# Minibinder variants against the acetylase RimI

The target was ribosomal protein S18 acetylase RimI, from Pseudomonadota.

Target sequence: MPSIRPLRPADLPAVLAIQAANYPADLLEDHAFYANRLELAPEHCWAALDAEARLQGYLIAYPWDDGLPPVLGARLEQLPGAASTWFLHDCAVHPAAQGQGVAGRLYRHAKGQARRARLRQGRLVSLSNAIGYWQRHHYHPVPADAALEAKLAGYGAGACLMQRTLDTPDSDLAQNLQI

Starting binder sequence: DERLRRYIAKHRQGYDNLARTRAKILRLGGREREEQLEIFGAIIEYLDYQARQAIASYEAWRRRR

This is the structural model for those sequences.
């Protein structure tokens, strides 16, 4: 059973290895990118570990505004000041550990932190082959105007910005019964 | 068989992507090159570890058939 903890700078070589196994070359981001996001949003970046404390998967997220997503691989000077959106940038699991629920555990943990930070909306850029997965997590496509289409072109054909509310739990009936 | 084939393809993709990264690093100079090569070595050690774990898991599964 994987354990979840904050991602650390020492994890980044393993993060880069997992990324390389999961994405085509034109989507790869370098060490400086991951270090930058970890520096800016340490409370939103997570590691999943196996029983021997080796990295199985990672998640990179950060607060963002409701504007355009950042360019893939961009270094940021700062995060938006009045952010109410949780932007899920990347979540990947090593191929040998896929199919064991690791990504779901990472996602649920990170979403819980986003709620505690009072981020009310979630957004992500889905690759074309993952849209169905994110729809099952209650994300819906955001219609693209020309500016968004230009940004999405860097993510590959069929990439799409998706969003959901974070204050709409699956257990609305259970929540209503907790008087 | 199909799961093993998919795993091998993804693992090979990882090494192929990293060969391009190595080539970029070798064009750097000085301390930056040395720092990036150290990071690169740790990346490769991680992939080698995962490959050994996957092989061990597959062989254990085969013996239980």
């Amino acid at each position: 059973m994987p354990s979840i903890r904050p991602l650390r700078p020492a994890d980044l070589p393993a993060v880069l290895a997992i990324q390389a196994a999961n994405y085509p070359a034109d989507l790869l981001e370098d060490h400086a990118f991951y270090a930058n996001r970890l520096e800016l949003a340490p409370e939103h970046c997570w590691a999943a570990l196996d029983a021997e404390a080796r990295l199985q998967g990672y998640l990179i997220a950060y607060p963002w505004d409701d504007g355009l997503p950042p360019v893939l691989g961009a270094r940021l000077e700062q995060l938006p000041g009045a952010a109410s959106t949780w932007f899920l940038h990347d979540c990947a699991v090593h191929p040998a550990a896929q199919g064991q629920g690791v990504a779901g555990r990472l996602y649920r943990h990170a979403k819980g932190q986003a709620r505690r930070a009072r981020l009310r909306q979630g957004r992500l850029v889905s690759l074309s082959n993952a849209i169905g997965y994110w729809q099952r997590h209650h994300y819906h496509p955001v219609p693209a105007d020309a500016a968004l289409e230009a940004k999405l072109a860097g993510y590959g054909a069929g990439a799409c910005l998706m969003q959901r509310t974070l204050d709409t739990p699956d257990s609305d009936l259970a929540q209503n019964l907790q008087i | 068989d199909e799961r093993l084939r998919r795993y091998i393809a993804k693992h090979r993709q990882g090494y192929d992507n990293l060969a391009r990264t190595r080539a970029k690093i070798l064009r750097l100079g000085g301390r930056e090159r040395e720092e990036q090569l150290e990071i690169f070595g740790a990346i490769i050690e991680y992939l080698d570890y995962q490959a050994r774990q996957a092989i061990a898991s597959y062989e254990a599964w085969r013996r239980r058939r």

Every structure and binding outcome described here was predicted by computation, not measured.

## The middle of the binder's second helix

The first variant carried Q50S, in the binder's second helix, where the glutamine lay against target H94. The mutation was predicted to render the binder neither more nor less potent, and the starting design remained the running best. Serine still touched H94 and also hydrogen-bonded to it. Binder Y49 gained a hydrogen bond to target R54, but contacts with target A17, I18 and Y23 were lost, so gains and losses may have cancelled.

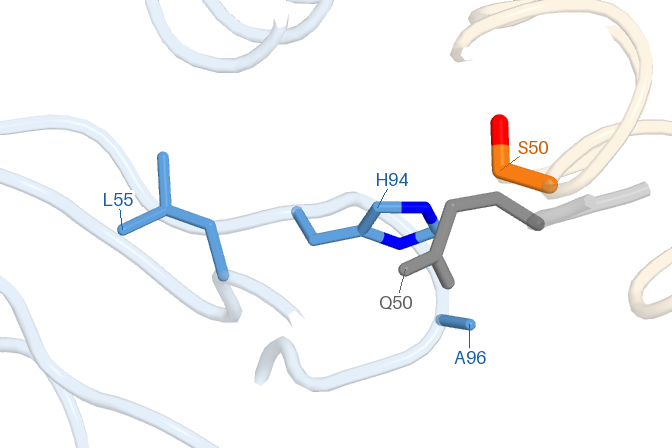
Q50S near target H94 and A96, with the old side chain in gray, the new one in orange and target residues in blue. The close-ups each come from a single predicted structure, whose polar contacts are dashed; only those that persist from model to model count as bonds in the text.

K10R and Y46L came together. Binder K10, in the first helix, touched target P95 and hydrogen-bonded to Q98. Binder Y46 lay against target A14, A17, I18, L55 and H94 and hydrogen-bonded to the L55 backbone. The pair greatly weakened predicted binding and was dropped. The binder could not be placed reliably on the target, leaving no contacts by which to separate the two effects.

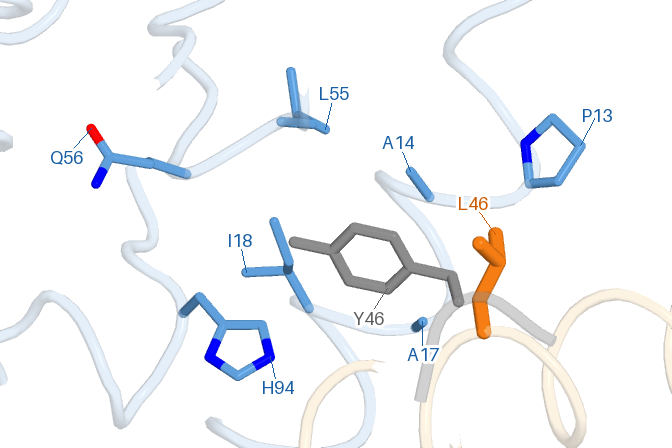
Y46L among target A14, A17, I18, L55 and H94.

Y46N exchanged that same widely connected tyrosine for a short amide, this time alone. The computed verdict was sharply reduced binding, and the tyrosine stayed. Again no dependable bound arrangement emerged. A polar amide was plausibly a poor match for the largely nonpolar patch that the ring had covered.

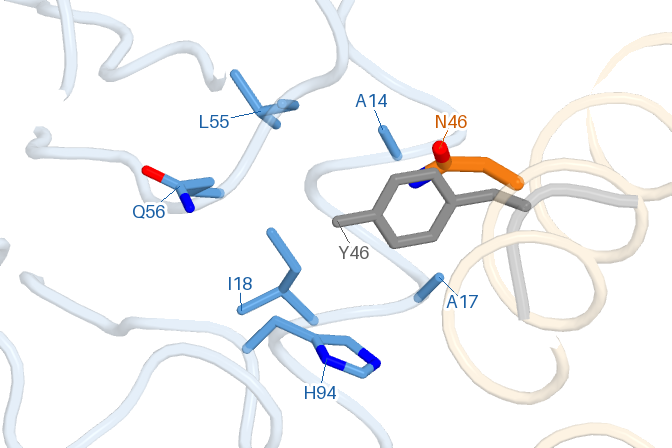
Y46N, laid onto the earlier design's pose, near target A14, A17, I18 and L55.

I43A shortened a binder side chain that rested on P13, L16 and A17 of a target helix. Predicted affinity increased, and this variant became the running best. Alanine touched only P13. Elsewhere, binder N17 gained packing against target A20, while binder Q13 lost its hydrogen bond to the target Y23 backbone. The smaller residue may have let the helices settle together more comfortably.

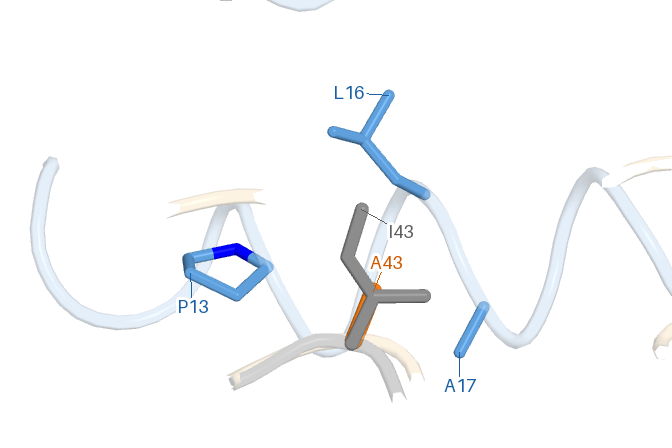
I43A facing target P13, L16 and A17.

With A43 in place, Y46A removed the binder ring that still touched target A14, A17, I18 and L55 and hydrogen-bonded to the L55 backbone. It rendered the binder far more potent in the prediction and was carried forward. Alanine touched only A14, but binder E45 gained a salt bridge to target R54, and binder H11 reached target P95.

A methyl group perhaps allowed a fit that the larger residues did not, and alanine also favors helix formation. Leucine and asparagine had been tried alongside binder I43, however, so the background may have mattered too. An extensive set of contacts had not made tyrosine the best occupant of this position.

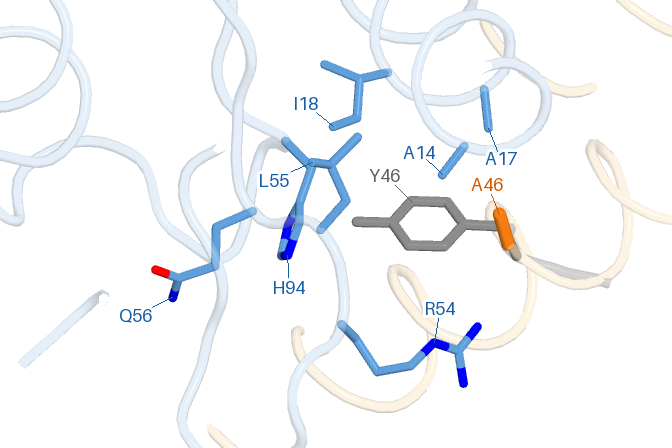
Y46A with target A14, A17, R54 and L55.

## The target helix and the loops nearby

N17M altered the binder's first helix, where asparagine hydrogen-bonded to the backbone of target A20 and Y23 and touched A20 and L28. The mutation severely weakened modelled binding and was discarded. The variant had no trustworthy placement on the target. Methionine cannot reproduce an amide's hydrogen bonds, which suggested that those bonds helped to position the binder.

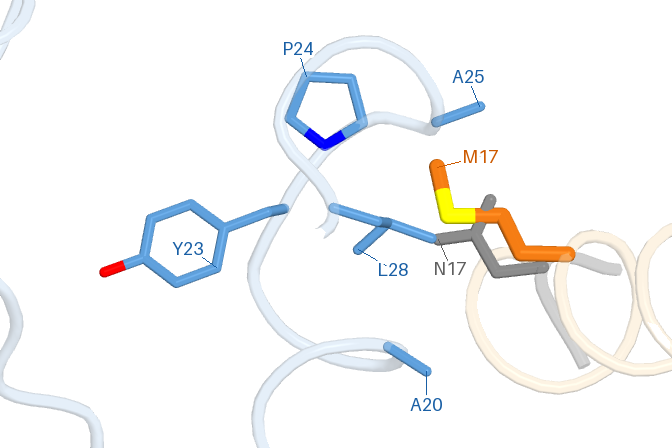
N17M, superimposed on the earlier design's pose, beside target A20, Y23 and L28.

The next variant combined Y7L and Q53Y. Binder Y7 lay against target P95 and A96, whereas binder Q53 only grazed target D50 and A96. The predicted verdict was improved binding, and both mutations entered the running best. Leucine kept the contacts with P95 and A96, while the new tyrosine hydrogen-bonded to target Q56 and rested on H94 and A96. A ring with a hydroxyl suits such a mixed polar and nonpolar surface, although this variant did not isolate its contribution.

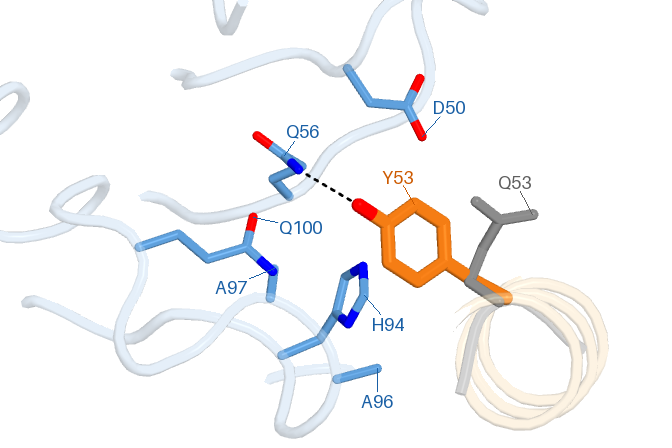
Q53Y near target D50, Q56, H94 and A96.

A43Y put a large ring where the binder's alanine touched target P13. Computed affinity fell far below that of the running best, so alanine was retained. No reliable complex was obtained. Together with the earlier preference for alanine over isoleucine, this suggested that there was little room against the target helix.

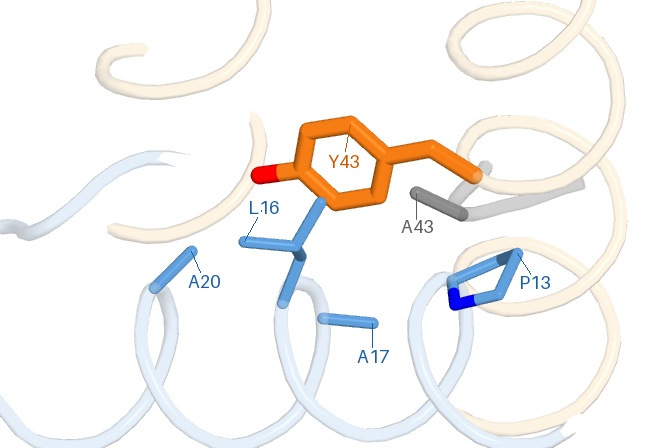
A43Y facing target P13, L16, A17 and A20.

L47S and A54T changed two lightly engaged binder residues: L47 brushed target A17 and A21, and A54 brushed target A96. Together they were predicted to render the binder much less potent, and neither was kept. Serine stayed marginally in touch with A17, and threonine settled against A96. Binder L18 gained contacts with target L16 and A17, but binder L7 lost target A96 and binder Y53 lost its bond to target Q56. Threonine may have displaced its neighbors, or the pair may have destabilized the helix, since both new residues favor helices less than those they replaced.

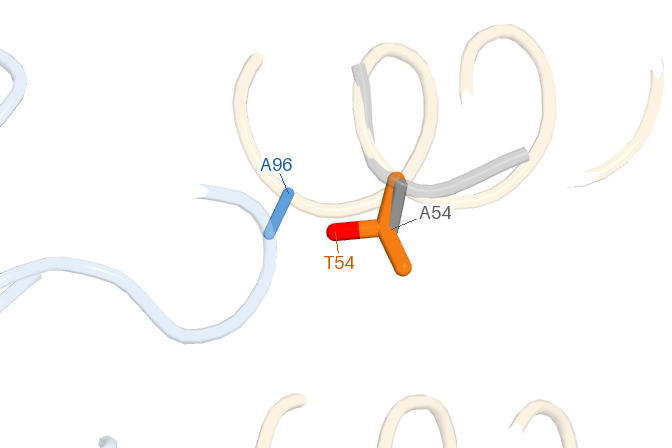
Binder mutation A54T beside target A96.

## The rim and the charged target loop

R3F replaced an arginine near the binder's N-terminus that had no persistent contact with the target. It weakened predicted binding and was set aside. Phenylalanine found no lasting partner either, so the contacts did not explain the result.

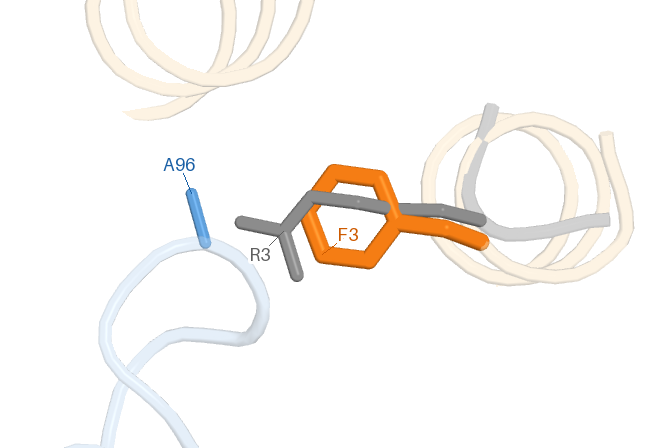
R3F with target A96.

E45L and Y53E were tried together. Binder E45 formed the salt bridge with target R54, and binder Y53 hydrogen-bonded to target Q56 while lying on H94 and A96. The modelled verdict was reduced binding, and the running best stood. Leucine made no stable target contact, and the new glutamate sat close to the likewise negative target D50. Binder L7 also lost target A96, although binder R20 gained target A25. The missing salt bridge, the missing ring and charge repulsion could each have contributed.

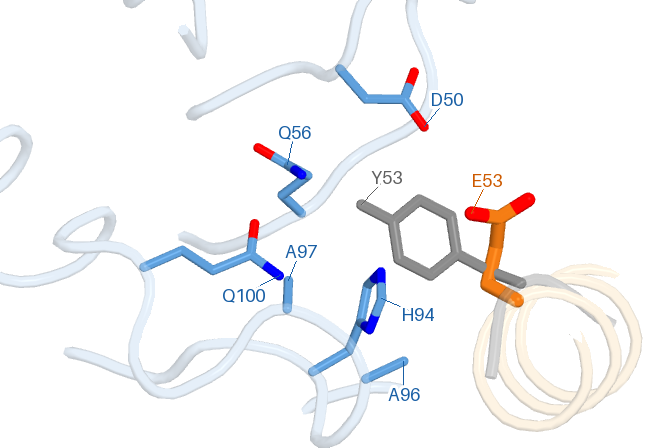
Y53E near target D50, Q56, H94 and A96.

A46M lengthened the binder alanine that touched target A14. Predicted affinity decreased greatly relative to the running best, and the mutation was rejected. Methionine reached target P13 as well as A14, and binder A43 shifted from target P13 to L16. The salt bridge from binder E45 to target R54 disappeared, and binder Y49 traded its hydrogen bond with target D50 for one with R54. Extra bulk seemed to disturb the fit that alanine allowed, consistent with the absence of that salt bridge when tyrosine held the position.

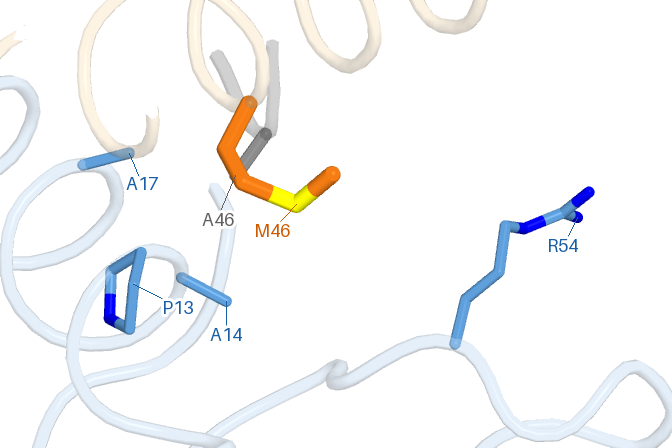
A46M among target P13, A14, A17 and R54.

## The edge beside target A25

R20T shortened a residue in the binder's first helix that only skimmed target A25. It left computed binding essentially unchanged and was not adopted. Threonine had no sustained target contact, suggesting that the arginine's faint one had contributed little.

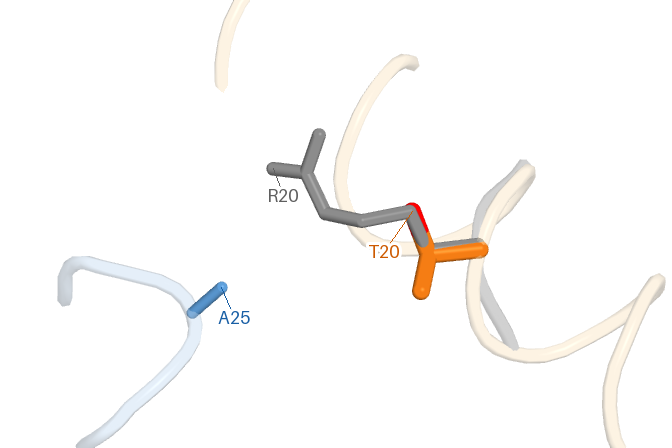
R20T beside target A25.

R20V placed a nonpolar side chain at the same lightly touching position. The predicted verdict was about the same binding, so arginine remained. Valine did not engage the target consistently, although binder N17 picked up a contact with target A25. With charged, polar and nonpolar residues faring alike, binder position 20 appeared tolerant.

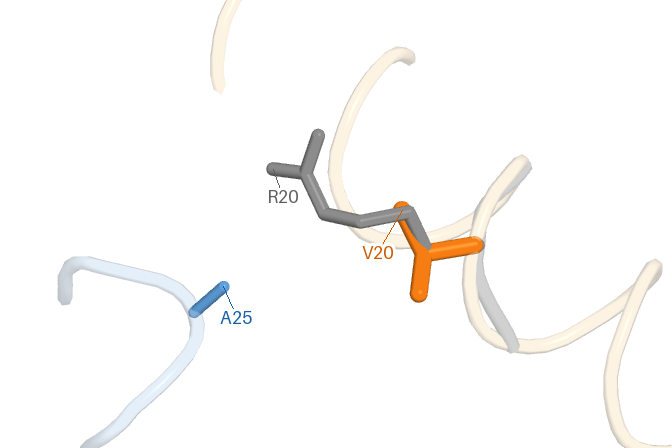
R20V beside target A25.

## Along both binder helices

K10Y and A43T changed the binder lysine that touched target P95 and the binder alanine that touched target P13. Modelled affinity decreased relative to the running best, and both were dropped. Tyrosine kept the P95 contact, while threonine lay against target L16 and A17 instead of P13. Among other rearrangements, binder E45 lost its salt bridge, binder Y49 switched its hydrogen bond from target D50 to R54, and binder N17 lost its packing on target A20. The resemblance to A46M suggested crowding at the target helix, but an effect of K10Y could not be excluded.

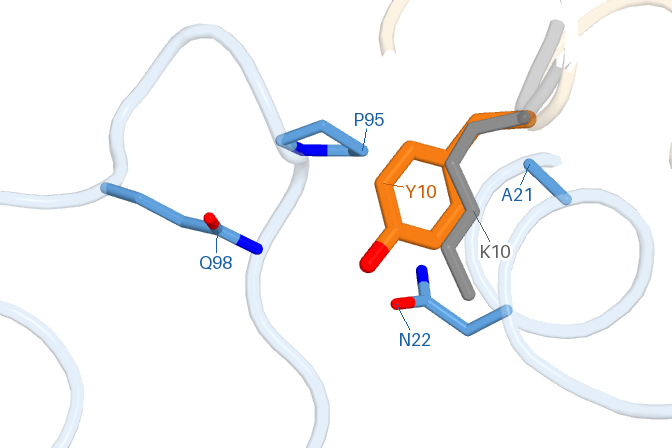
K10Y near target A21, N22, P95 and Q98.

S57F introduced a ring late in the binder's second helix, where serine made only glancing contact with target A96. It was predicted to render the binder less potent and was not retained. Phenylalanine found no regular contact, and binder Y53 lost its hydrogen bond to target Q56. The ring may have disturbed that tyrosine, one helical turn away, while offering nothing in return.

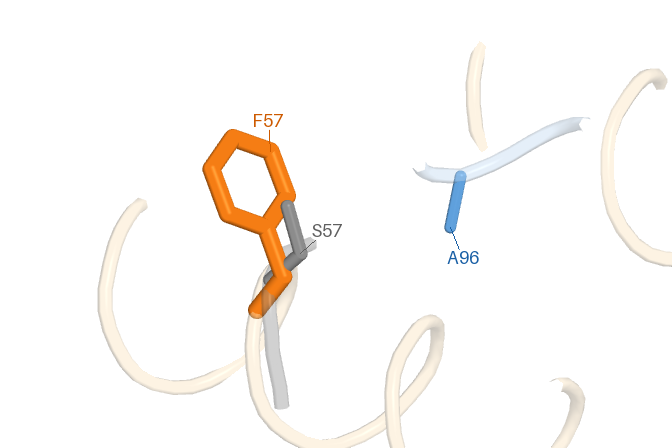
S57F near target A96.

L47A came with Y49R. Binder L47 lightly touched target A17 and A21, while binder Y49 hydrogen-bonded to target D50 and leaned on R54. The pair greatly weakened predicted binding and was discarded. Alanine only grazed A17, and arginine held no steady contact. Binder E45 lost its salt bridge and binder Y53 lost target Q56 and H94, despite gains elsewhere such as a hydrogen bond from binder Q50 to the target A14 backbone. Arginine may have been repelled by target R54. Yet both variants lacking binder L47 fared very poorly, so the leucine may also have mattered, though it was never changed alone.

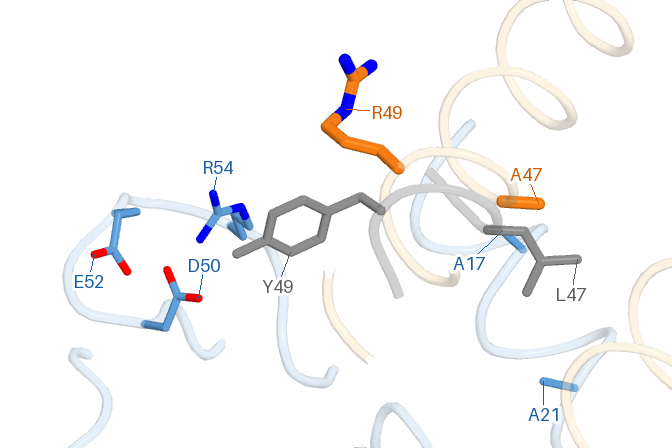
Y49R and L47A with target A17, A21, D50, E52 and R54.

L7Y and Q13M both lay in the binder's first helix. Its L7 touched target P95 and A96, and its Q13 hydrogen-bonded to the target A21 backbone. The pair left predicted binding about unchanged, and the running best was kept. Tyrosine touched only A96, while methionine lay along target A21, N22 and Y23. New packing may have compensated for the lost hydrogen bond, or the two mutations may have offset each other.

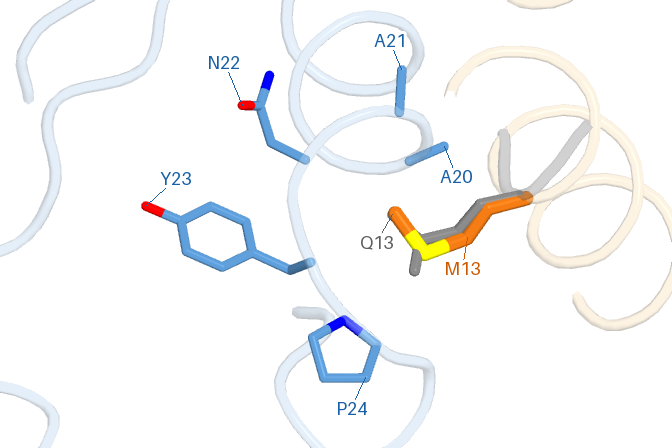
Q13M beside target A21, N22 and Y23.

## What the predictions favored against RimI

The best design overall carried I43A, Y46A, Y7L and Q53Y. It was predicted to bind far better than the starting design, and its interface was modelled with confidence.

Final binder sequence: DERLRRLIAKHRQGYDNLARTRAKILRLGGREREEQLEIFGAAIEALDYQARYAIASYEAWRRRR

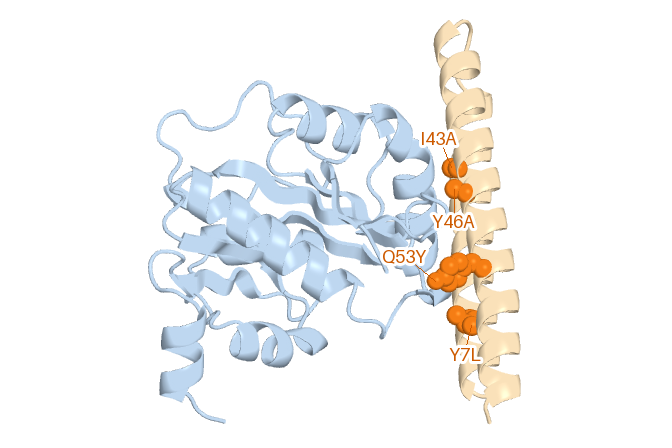
The whole final complex, with the target in pale blue, the binder in pale orange and the side chains that differ from the start as orange spheres.

The predictions favored alanine at binder positions 43 and 46, against target P13 and A14. Around these small residues they favored specific polar partners, most clearly binder N17, whose amide bonded to the backbone of target A20 and Y23. Paired mutations gave less direct support for an acidic residue at binder 45 facing target R54, tyrosine at binder 49 against target D50 and R54, and tyrosine at binder 53 against target Q56, H94 and A96.

Binder L7 and K10 covered target P95, and binder L18, I39 and A42 supplied further packing that was never varied. Binder position 20 accepted threonine or valine, position 50 accepted serine, and positions 7 and 13 tolerated a joint change to tyrosine and methionine.

The predictions argued against larger side chains at binder positions 43 and 46, methionine in place of the amide at 17, and phenylalanine at 3 or 57. More tentatively, they disfavored shortening binder L47, placing a negative charge near target D50, or placing a positive charge near target R54.